Designing a minibinder for a Nocardioidaceae DUF3515 domain-containing protein

Target sequence: MPRRRPVRTNAGAVACLALLTSGCTAGAVDVARTDPGDDAAACERLVDALPQTLADLERRDVDDAAATTAAAWGDPPIVLRCGVGEPASFDALSSCQITNGVAWYIPDEQITGRAVDITMTTIGREPGVEVRIPADYFPPAATMVGLAAPLTEHTEKVERCG

Starting binder: MIDGKLVKSSKNHDLYLLPTKDDDEDKYVGVAQDKKDKDPTFRIAKDSDNDKNVNLDEPTPDELDSVKKAKGLTEEQVIKRFNALFG

The predicted pose of the binder on its target:
Amino acid sequence: MPRRRPVRTNAGAVACLALLTSGCTAGAVDVARTDPGDDAAACERLVDALPQTLADLERRDVDDAAATTAAAWGDPPIVLRCGVGEPASFDALSSCQITNGVAWYIPDEQITGRAVDITMTTIGREPGVEVRIPADYFPPAATMVGLAAPLTEHTEKVERCG
Amino acid sequence: MIDGKLVKSSKNHDLYLLPTKDDDEDKYVGVAQDKKDKDPTFRIAKDSDNDKNVNLDEPTPDELDSVKKAKGLTEEQVIKRFNALFG
């Protein structure tokens, strides 16, 4: 009976909580989930195909709730999220950066020539993909190069940018 | 060899400007070429459907045609994007 053995009840609960906090939080990136809808399987295939090393950074775990739609590298992390829509700031007058056939939108205020945090989103592909790059990894070109092959293979070009 | 104008360098890349068919409007395709590996890896233009990579030393006819048909950017816009993406 757990009450007759309070060490098992109390120690088990406290140990599980302590183990969860020390093990899970130390290794996992907290990533906001996306809702890919019909693209869930494509996002899982993309995430499974993403490289272990990106921009010379090692891949690390994300929270289990985001594990089929997100990936992360390094500390601070580059974070990829699959199953996003077009950014609200993107419009018909927006320009794209094209890297090896993948079109990225970066908000104009981030096109500065200085090390800033970059938020870049694929345009004209399903599922849509967002990548956040900390300023620490300026310039972002290496990240774009490293993602081009898996994005070309696992997202479908459905329209052009511009 | 394609007749491009070298306009900027970063640590690892040289930026060349290639004129589009609308040359009177000062519109260009930018090509960032790696200094150690001559294969071009980046094209800086407005549209994606004409975004073939361009080998500056040995361009194919299709690569040359893609530059002429591209929606280009001004020199200032190309350089700004090069600085933001390649440092």
């Amino acid at each position: 009976m757990p009450r007759r053995r309070p060490v098992r009840t109390n120690a088990g609960a406290v140990a599980c909580l302590a183990l969860l906090t020390s093990g899970c939080t130390a290794g996992a990136v907290d990533v906001a989930r996306t809702d890919p809808g019909d693209d869930a399987a494509a996002c899982e295939r993309l995430v499974d195909a993403l490289p272990q090393t990106l921009a010379d950074l090692e891949r690390r775990d994300v929270d289990d709730a985001a594990a089929t739609t997100a990936a992360a590298w390094g500390d601070p992390p580059i974070v990829l999220r699959c199953g996003v829509g077009e950014p609200a700031s993107f419009d018909a007058l927006s320009s794209c950066q094209i890297t090896n056939g993948v079109a990225w939108y970066i908000p104009d205020e981030q096109i500065t020539g200085r090390a800033v945090d970059i938020t870049m989103t694929t345009i004209g592909r399903e599922p849509g993909v967002e990548v956040r790059i900390p300023a620490d990894y300026f310039p972002p070109a290496a990240t774009m190069v490293g993602l081009a092959a898996p994005l070309t293979e696992h997202t479908e070009k459905v329209e052009r940018c511009g | 060899m394609i007749d491009g104008k070298l306009v900027k360098s970063s640590k690892n890349h040289d930026l060349y400007l290639l004129p589009t068919k609308d040359d009177d409007e000062d519109k260009y395709v930018g090509v960032a070429q790696d200094k150690k590996d001559k294969d071009p890896t980046f094209r800086i233009a407005k549209d994606s459907d004409n975004d073939k990579n361009v080998n500056l030393d040995e361009p194919t006819p299709d690569e040359l045609d893609s530059v002429k048909k591209a929606k280009g950017l001004t020199e200032e816009q190309v350089i700004k994007r090069f600085n933001a993406l390649f440092g």

All structures and binding effects described here come from calculation, not from experiment.

1. The starting binder is the first template, meaning the best design so far. In one binder loop, D47 grazes target R160 and C161, D49 forms a salt bridge with target R160, and D51 rests on target I98. In the binder's C-terminal helix, A84 meets target I111. What does D47Y/D49P/D51E/A84M do?

Result: It is predicted to impair binding, and the template stays. No reliable binding geometry emerges. Proline cannot keep the salt bridge, which may contribute, but the four mutations cannot be judged separately.

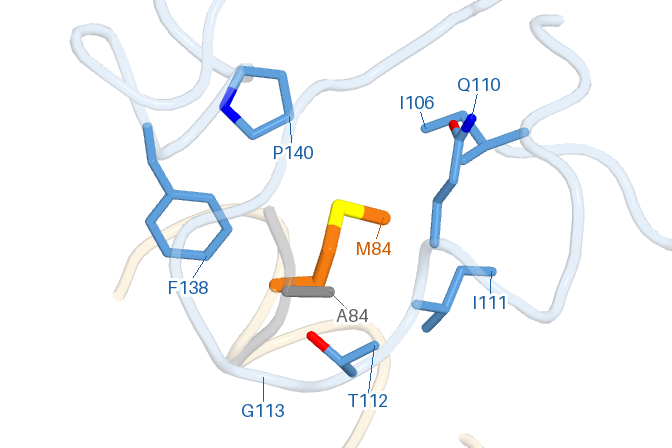
A84M near target I111, T112 and F138, with the old side chain gray, the new one orange and target residues blue. Throughout, dashed lines are the polar contacts of just the one model drawn; the text goes by what most predictions agree on, which may be fewer bonds.

2. Binder strand residue K46 brushes target L93 to C96 and C161, while binder D49 pairs with target R160. How does K46V/D49W fare?

Result: The calculation favors it, and it becomes the template. V46 lightly contacts target C96 and C161, W49 lies against target R160, and binder D51 gains a backbone hydrogen bond with target G101. An indole against arginine may compensate for the salt bridge, though either mutation could account for the gain.

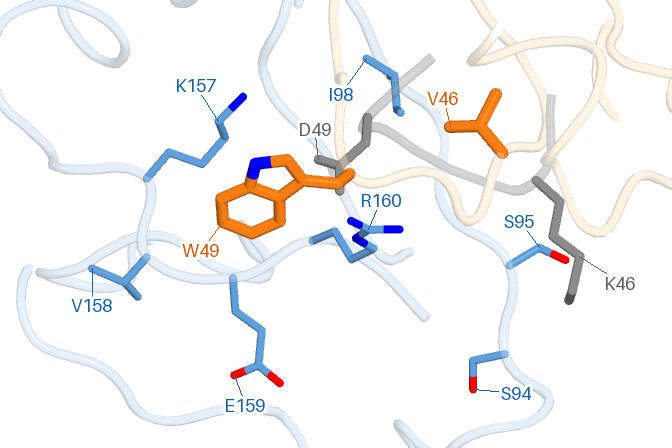
K46V/D49W with target S94, S95, I98 and R160.

3. V67, in the binder's first helix, has no lasting target contact. L85, in its C-terminal helix, touches target Q97 and shares a backbone hydrogen bond with target A141. What follows from V67A/L85F?

Result: A large predicted loss, with no dependable model of the complex. The smaller alanine might weaken the binder's fold, or the ring might fit poorly in this template; the pair does not tell us which.

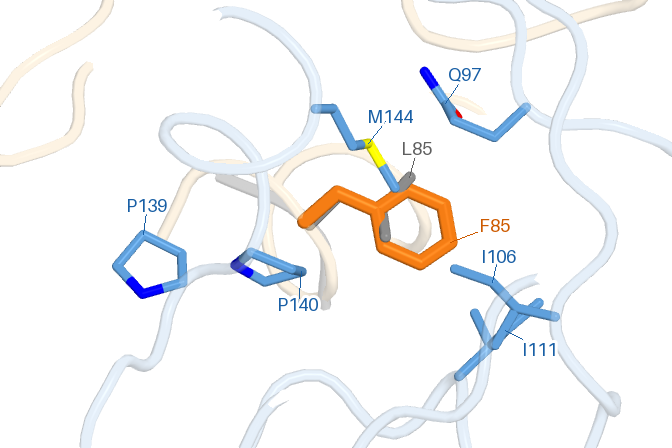
L85F among target Q97, I106, I111, P140 and M144.

4. Binder strand residue F42 contacts target T99 and V145, binder D51 contacts target G101 and K157, and binder L85 still meets target Q97 and A141. What is expected of F42W/D51L/L85Y?

Result: It is strongly disfavored by the calculation, which cannot place the binder with confidence. Enlarging two interface side chains while removing a loop charge may disturb the fit, but no single cause is isolated.

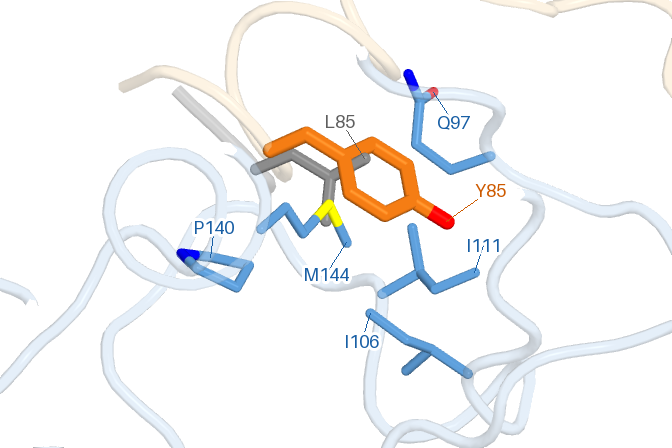
L85Y among target Q97, I106, I111 and M144.

5. Binder P40, on a strand, touches target N100, and binder W49 lies on target R160. P61, in the binder's first helix, makes no steady contact. What does P40K/W49D/P61L do?

Result: It is predicted to improve binding greatly and becomes the template. The restored D49 still touches target R160, while K40 and L61 make no lasting contact. The binder shifts: its D47 reaches target I98, and its N50 and K52 hydrogen-bond to the backbone of target C161 and A92, respectively. Binder F42, R43 and D51 lose their respective links to target T99, I98 and G101. Removing two prolines may let the backbone settle differently, though their effect is not separated from that of W49D.

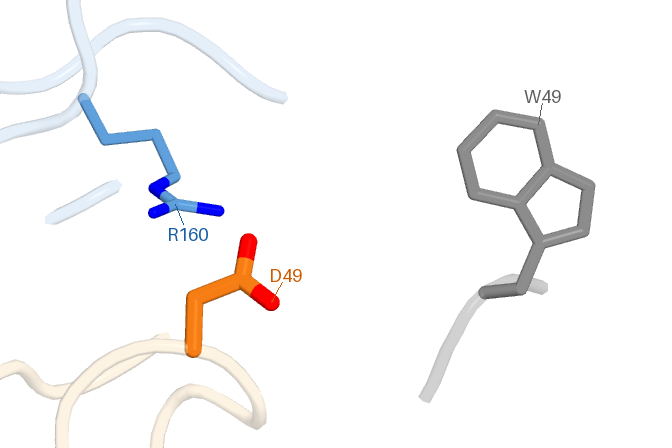
W49D beside target R160, with the two binders superimposed.

6. Binder loop residue K52 hydrogen-bonds to the backbone of target A92. In the binder's helices, K69 has no steady partner and R81 hydrogen-bonds to target Q97. How does K52R/K69D/R81Y compare?

Result: Predicted binding is essentially unchanged, so the template stays. R52 keeps the bond and also reaches target L93 and S95, Y81 leans on target I111, and binder D49 forms a salt bridge with target R160. These additions may be offset by binder V54 and L85 losing contacts with target Q97, and L85 also with target M144.

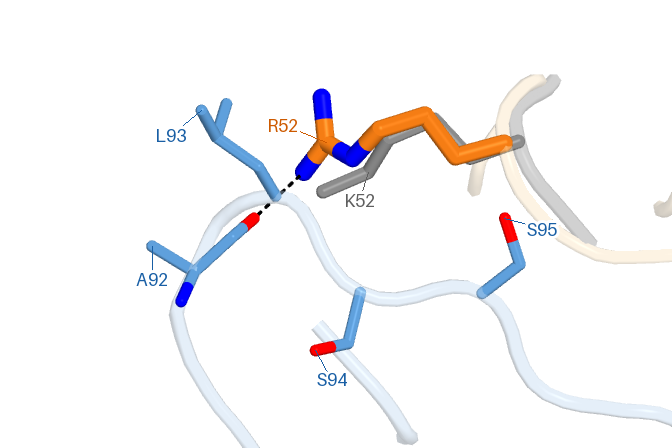
K52R alongside target A92, L93, S94 and S95.

7. Binder loop residue N53 hydrogen-bonds to the backbone of target C96 and C161. Binder strand residue L56 pairs its backbone with target I98 and N100 and touches target T99. Binder F86, in the C-terminal helix, rests on target A141. What happens with N53F/L56G/F86Y?

Result: A large predicted loss, without a trustworthy bound arrangement. Phenylalanine lacks asparagine's hydrogen-bonding amide, and glycine tends to loosen a strand, so both are plausible causes. F86Y may also contribute.

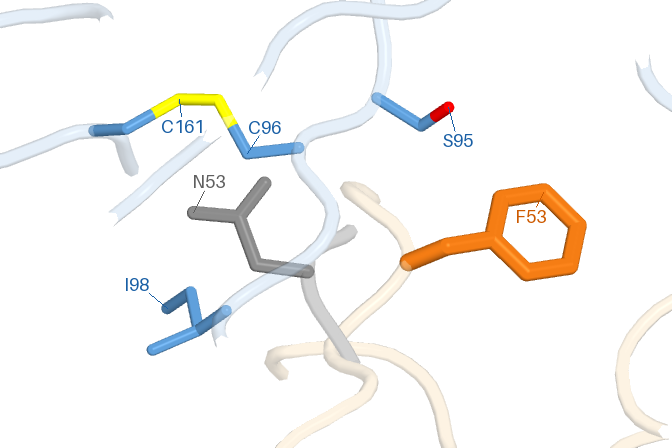
N53F near target S95, C96, I98 and C161.

8. Binder L56 lies against target T99, and binder L85 against target Q97 and M144. Both also hydrogen-bond to the target through their backbones. What is the effect of L56V/L85S?

Result: It is predicted to impair binding severely, and the binder's position is uncertain. Both side chains shrink and one turns polar, suggesting a loss of hydrophobic contact.

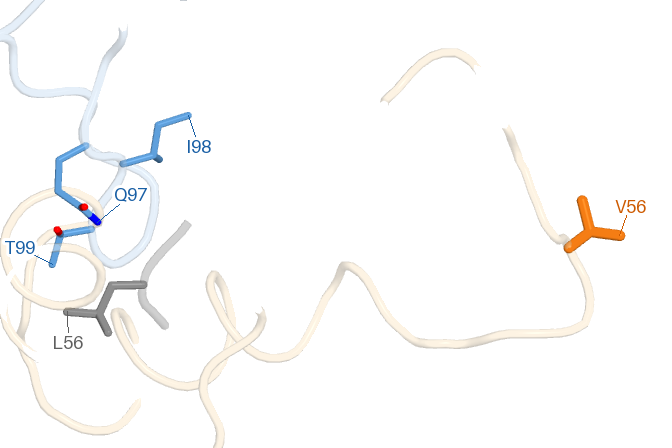
L56V overlaid on the template complex, with target Q97, I98 and T99.

9. Binder D47 touches target I98, binder N53 sits against target C96 and I98 while bonding to the target backbone, and binder F86 touches target A141. How does D47M/N53F/F86Y fare?

Result: The calculation strongly disfavors it and finds no convincing complex. N53F/F86Y has now accompanied a large loss with and without L56G. That casts suspicion on the pair, without separating its members or clearing D47M.

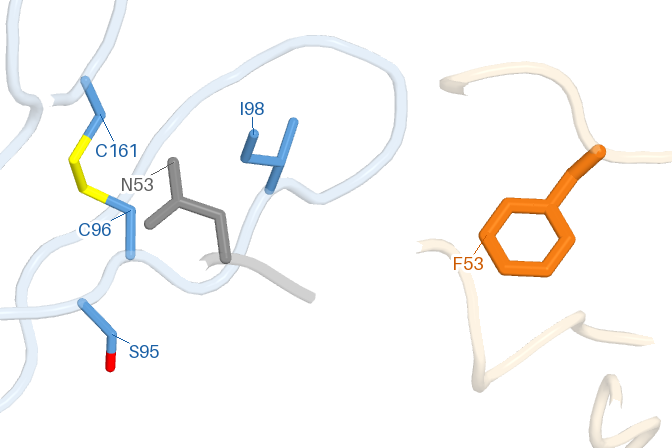
N53F overlaid on the template complex, with target C96, I98 and C161.

10. Binder V54 and L56 pair their backbones with the target stretch from C96 to N100. Binder D47 touches target I98, and binder A84 touches target I111. What does D47E/V54I/L56G/A84S do?

Result: It brings a large predicted loss, and the new contacts cannot be assigned reliably. A flexible glycine in the pairing strand is again a possible cause, and serine may suit the nonpolar target I111 less than alanine does.

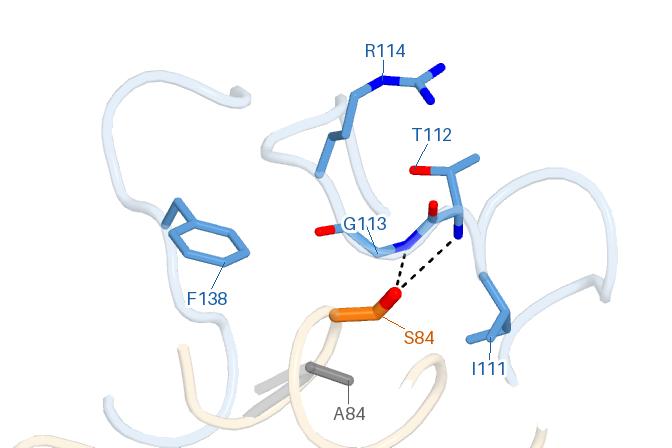
A84S near target I111, T112, G113 and F138.

11. Binder K52 bonds to the backbone of target A92, and the side chain of binder L56 rests on target T99. What is expected of K52I/L56H?

Result: It is predicted to impair binding sharply, leaving no well-defined placement. Isoleucine cannot donate a side-chain hydrogen bond, and histidine puts a polar ring in place of an aliphatic group. Either could matter.

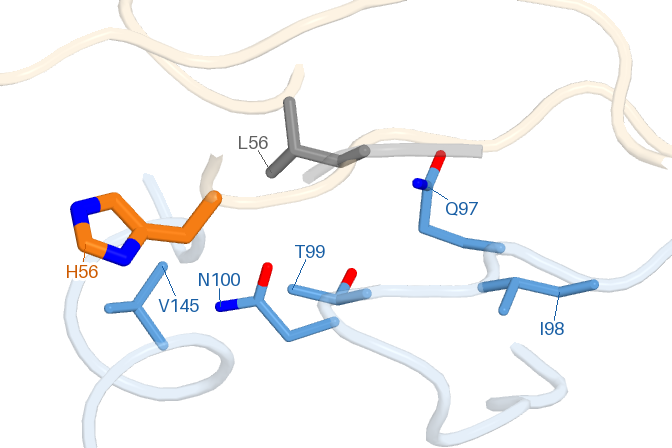
L56H overlaid on the template complex, with target I98, T99, N100 and V145.

12. On the binder's pairing strand, N55 touches target I98 and L56 touches target T99. Binder helix residue K80 just reaches target I111. How does N55F/L56I/K80E compare?

Result: It is disfavored by the calculation. F55 still touches target I98, and I56 keeps the backbone pairing but no longer rests on target T99. E80 has no steady contact, and binder L85 loses target Q97 and M144. New contacts, including a salt bridge from binder D49 to target R160, apparently do not compensate. Leucine's shape may matter at binder position 56, beyond its hydrophobicity.

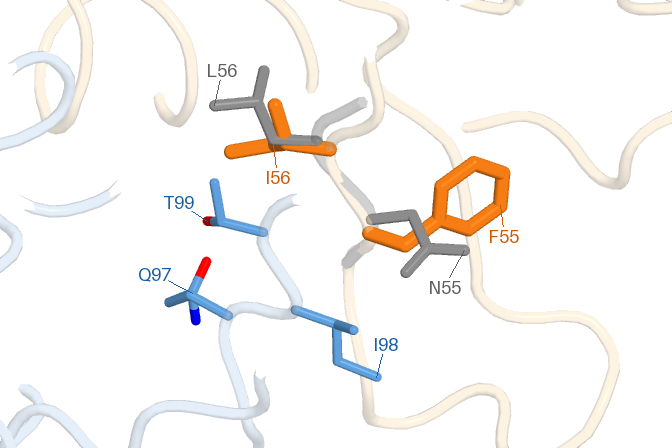
N55F/L56I beside target Q97, I98 and T99.

13. Binder loop residue N50 bonds to the backbone of target C161, and binder L56 pairs with the target strand. Binder D57 grazes target N100, and binder A84 meets target I111. What follows from N50Q/L56E/D57S/A84T?

Result: A large predicted loss, with the binder docked differently. E56 and S57 have no lasting target contact, and Q50 touches target A92. T84 keeps target I111 and bonds to the backbone of target T112 and G113. Losing the pairing at binder position 56 probably outweighs these new bonds.

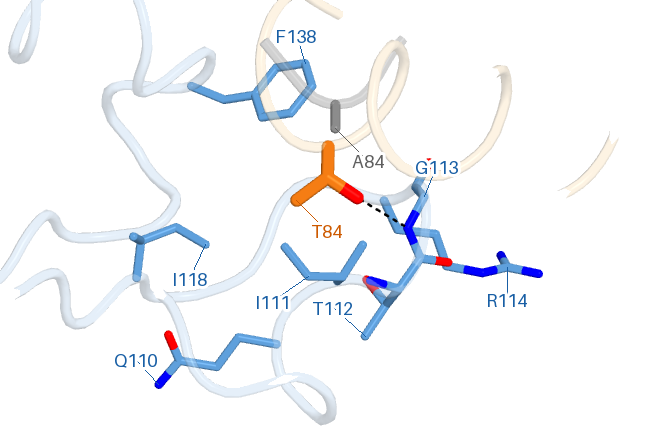
A84T near target I111, T112 and G113.

14. Binder D49 touches target R160. Binder strand residue E58 hydrogen-bonds to target N100 through both backbone and side chain, and lies against target V145. What does D49N/E58L do?

Result: The calculation strongly disfavors it. N49 still touches target R160, but L58 only skims target N100, and binder V54 loses its bond to target Q97. The missing glutamate contacts are a likely cause, although removing the negative charge near target R160 may also count.

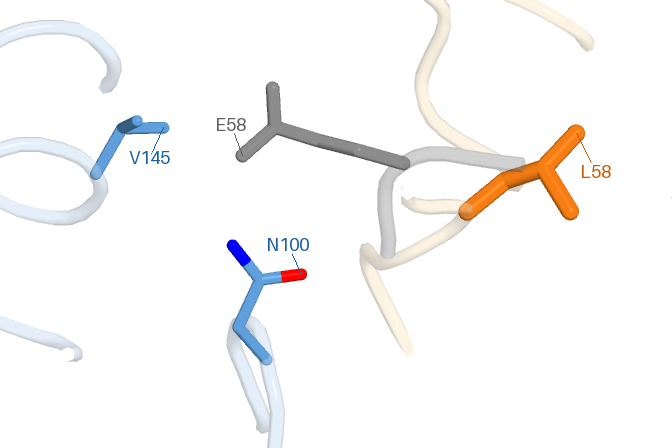
E58L with target N100 and V145.

15. Binder F42 now only brushes target V145, while binder F86 rests on target A141. What happens with F42I/F86L?

Result: The pair is about neutral in the calculation, and the template stays. I42 has no steady contact, and L86 still meets target A141. Binder V54 loses its bond to target Q97, and binder L85 loses target M144. Neither ring seems essential when a hydrophobic side chain replaces it.

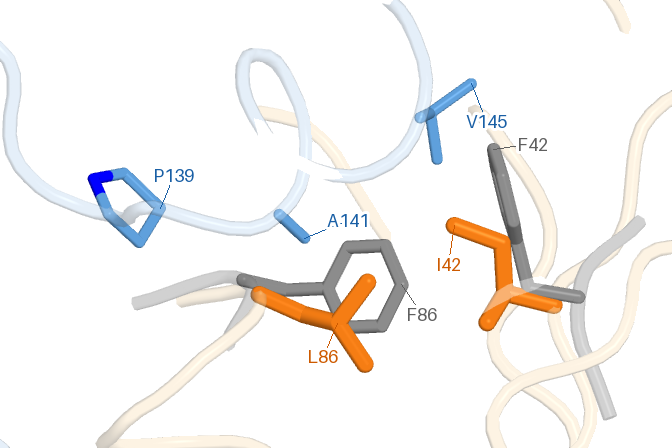
F42I/F86L with target P139, A141 and V145.

16. Binder loop residues K36 and S48 and strand residue P59 have no lasting target contact. Binder L85 touches target Q97 and M144 and bonds to the backbone of target A141. How does K36E/S48P/P59I/L85F fare?

Result: It is predicted to improve binding and becomes the template. E36, P48 and I59 make no steady contact, while F85 keeps leucine's partners and adds target I106, I111 and P140. Binder L56 trades its side-chain contact with target T99 and its bond with target N100 for a backbone bond to T99. Binder D57 now bonds to target N100, and binder K80 settles on target I111. The ring plausibly fills a hydrophobic patch more fully. Yet L85F was also part of the large loss in design 3, so any benefit may depend on the shifted binder or the accompanying mutations.

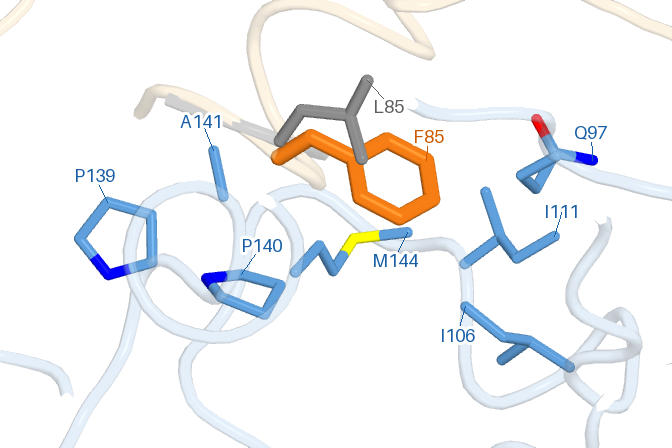
L85F among target Q97, I106, I111, P140, A141 and M144.

The best design overall is design 16, which carries K36E/P40K/K46V/S48P/P59I/P61L/L85F and shows a large predicted gain over the start.

Its sequence: MIDGKLVKSSKNHDLYLLPTKDDDEDKYVGVAQDKEDKDKTFRIAVDPDNDKNVNLDEITLDELDSVKKAKGLTEEQVIKRFNAFFG

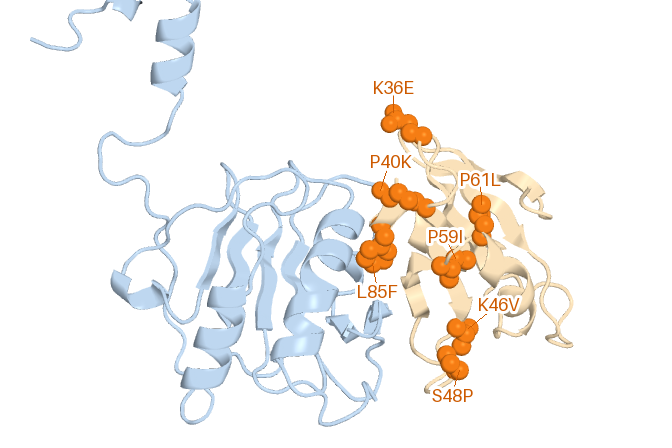
The whole final complex, with the target pale blue, the binder pale orange and side chains that differ from the start as orange spheres.

The predictions favor a binder whose residues 54 to 58 run along target C96 to N100, held by backbone hydrogen bonds. Leucine appears best at binder position 56: every design with glycine, valine, histidine, isoleucine or glutamate there is disfavored, though none changes that position alone. Around this strand, the favored design keeps polar side chains: binder N50, K52 and N53 for the backbone of target C161, A92 and C96, and binder E58 for target N100. Binder position 49 faces target R160, and both aspartate and tryptophan occur there in favored designs.

In the binder's C-terminal helix, the predictions favor a small A84 against target I111 and T112, and phenylalanine or leucine at 86 against target A141. In the final context they also favor F85 in the patch formed by target Q97, I106, I111, P140 and M144. They argue against loosening the pairing strand, replacing binder N53 or E58 with hydrophobic residues, or putting serine or tyrosine at binder position 85, although each of these cautions rests on mutations made in combination.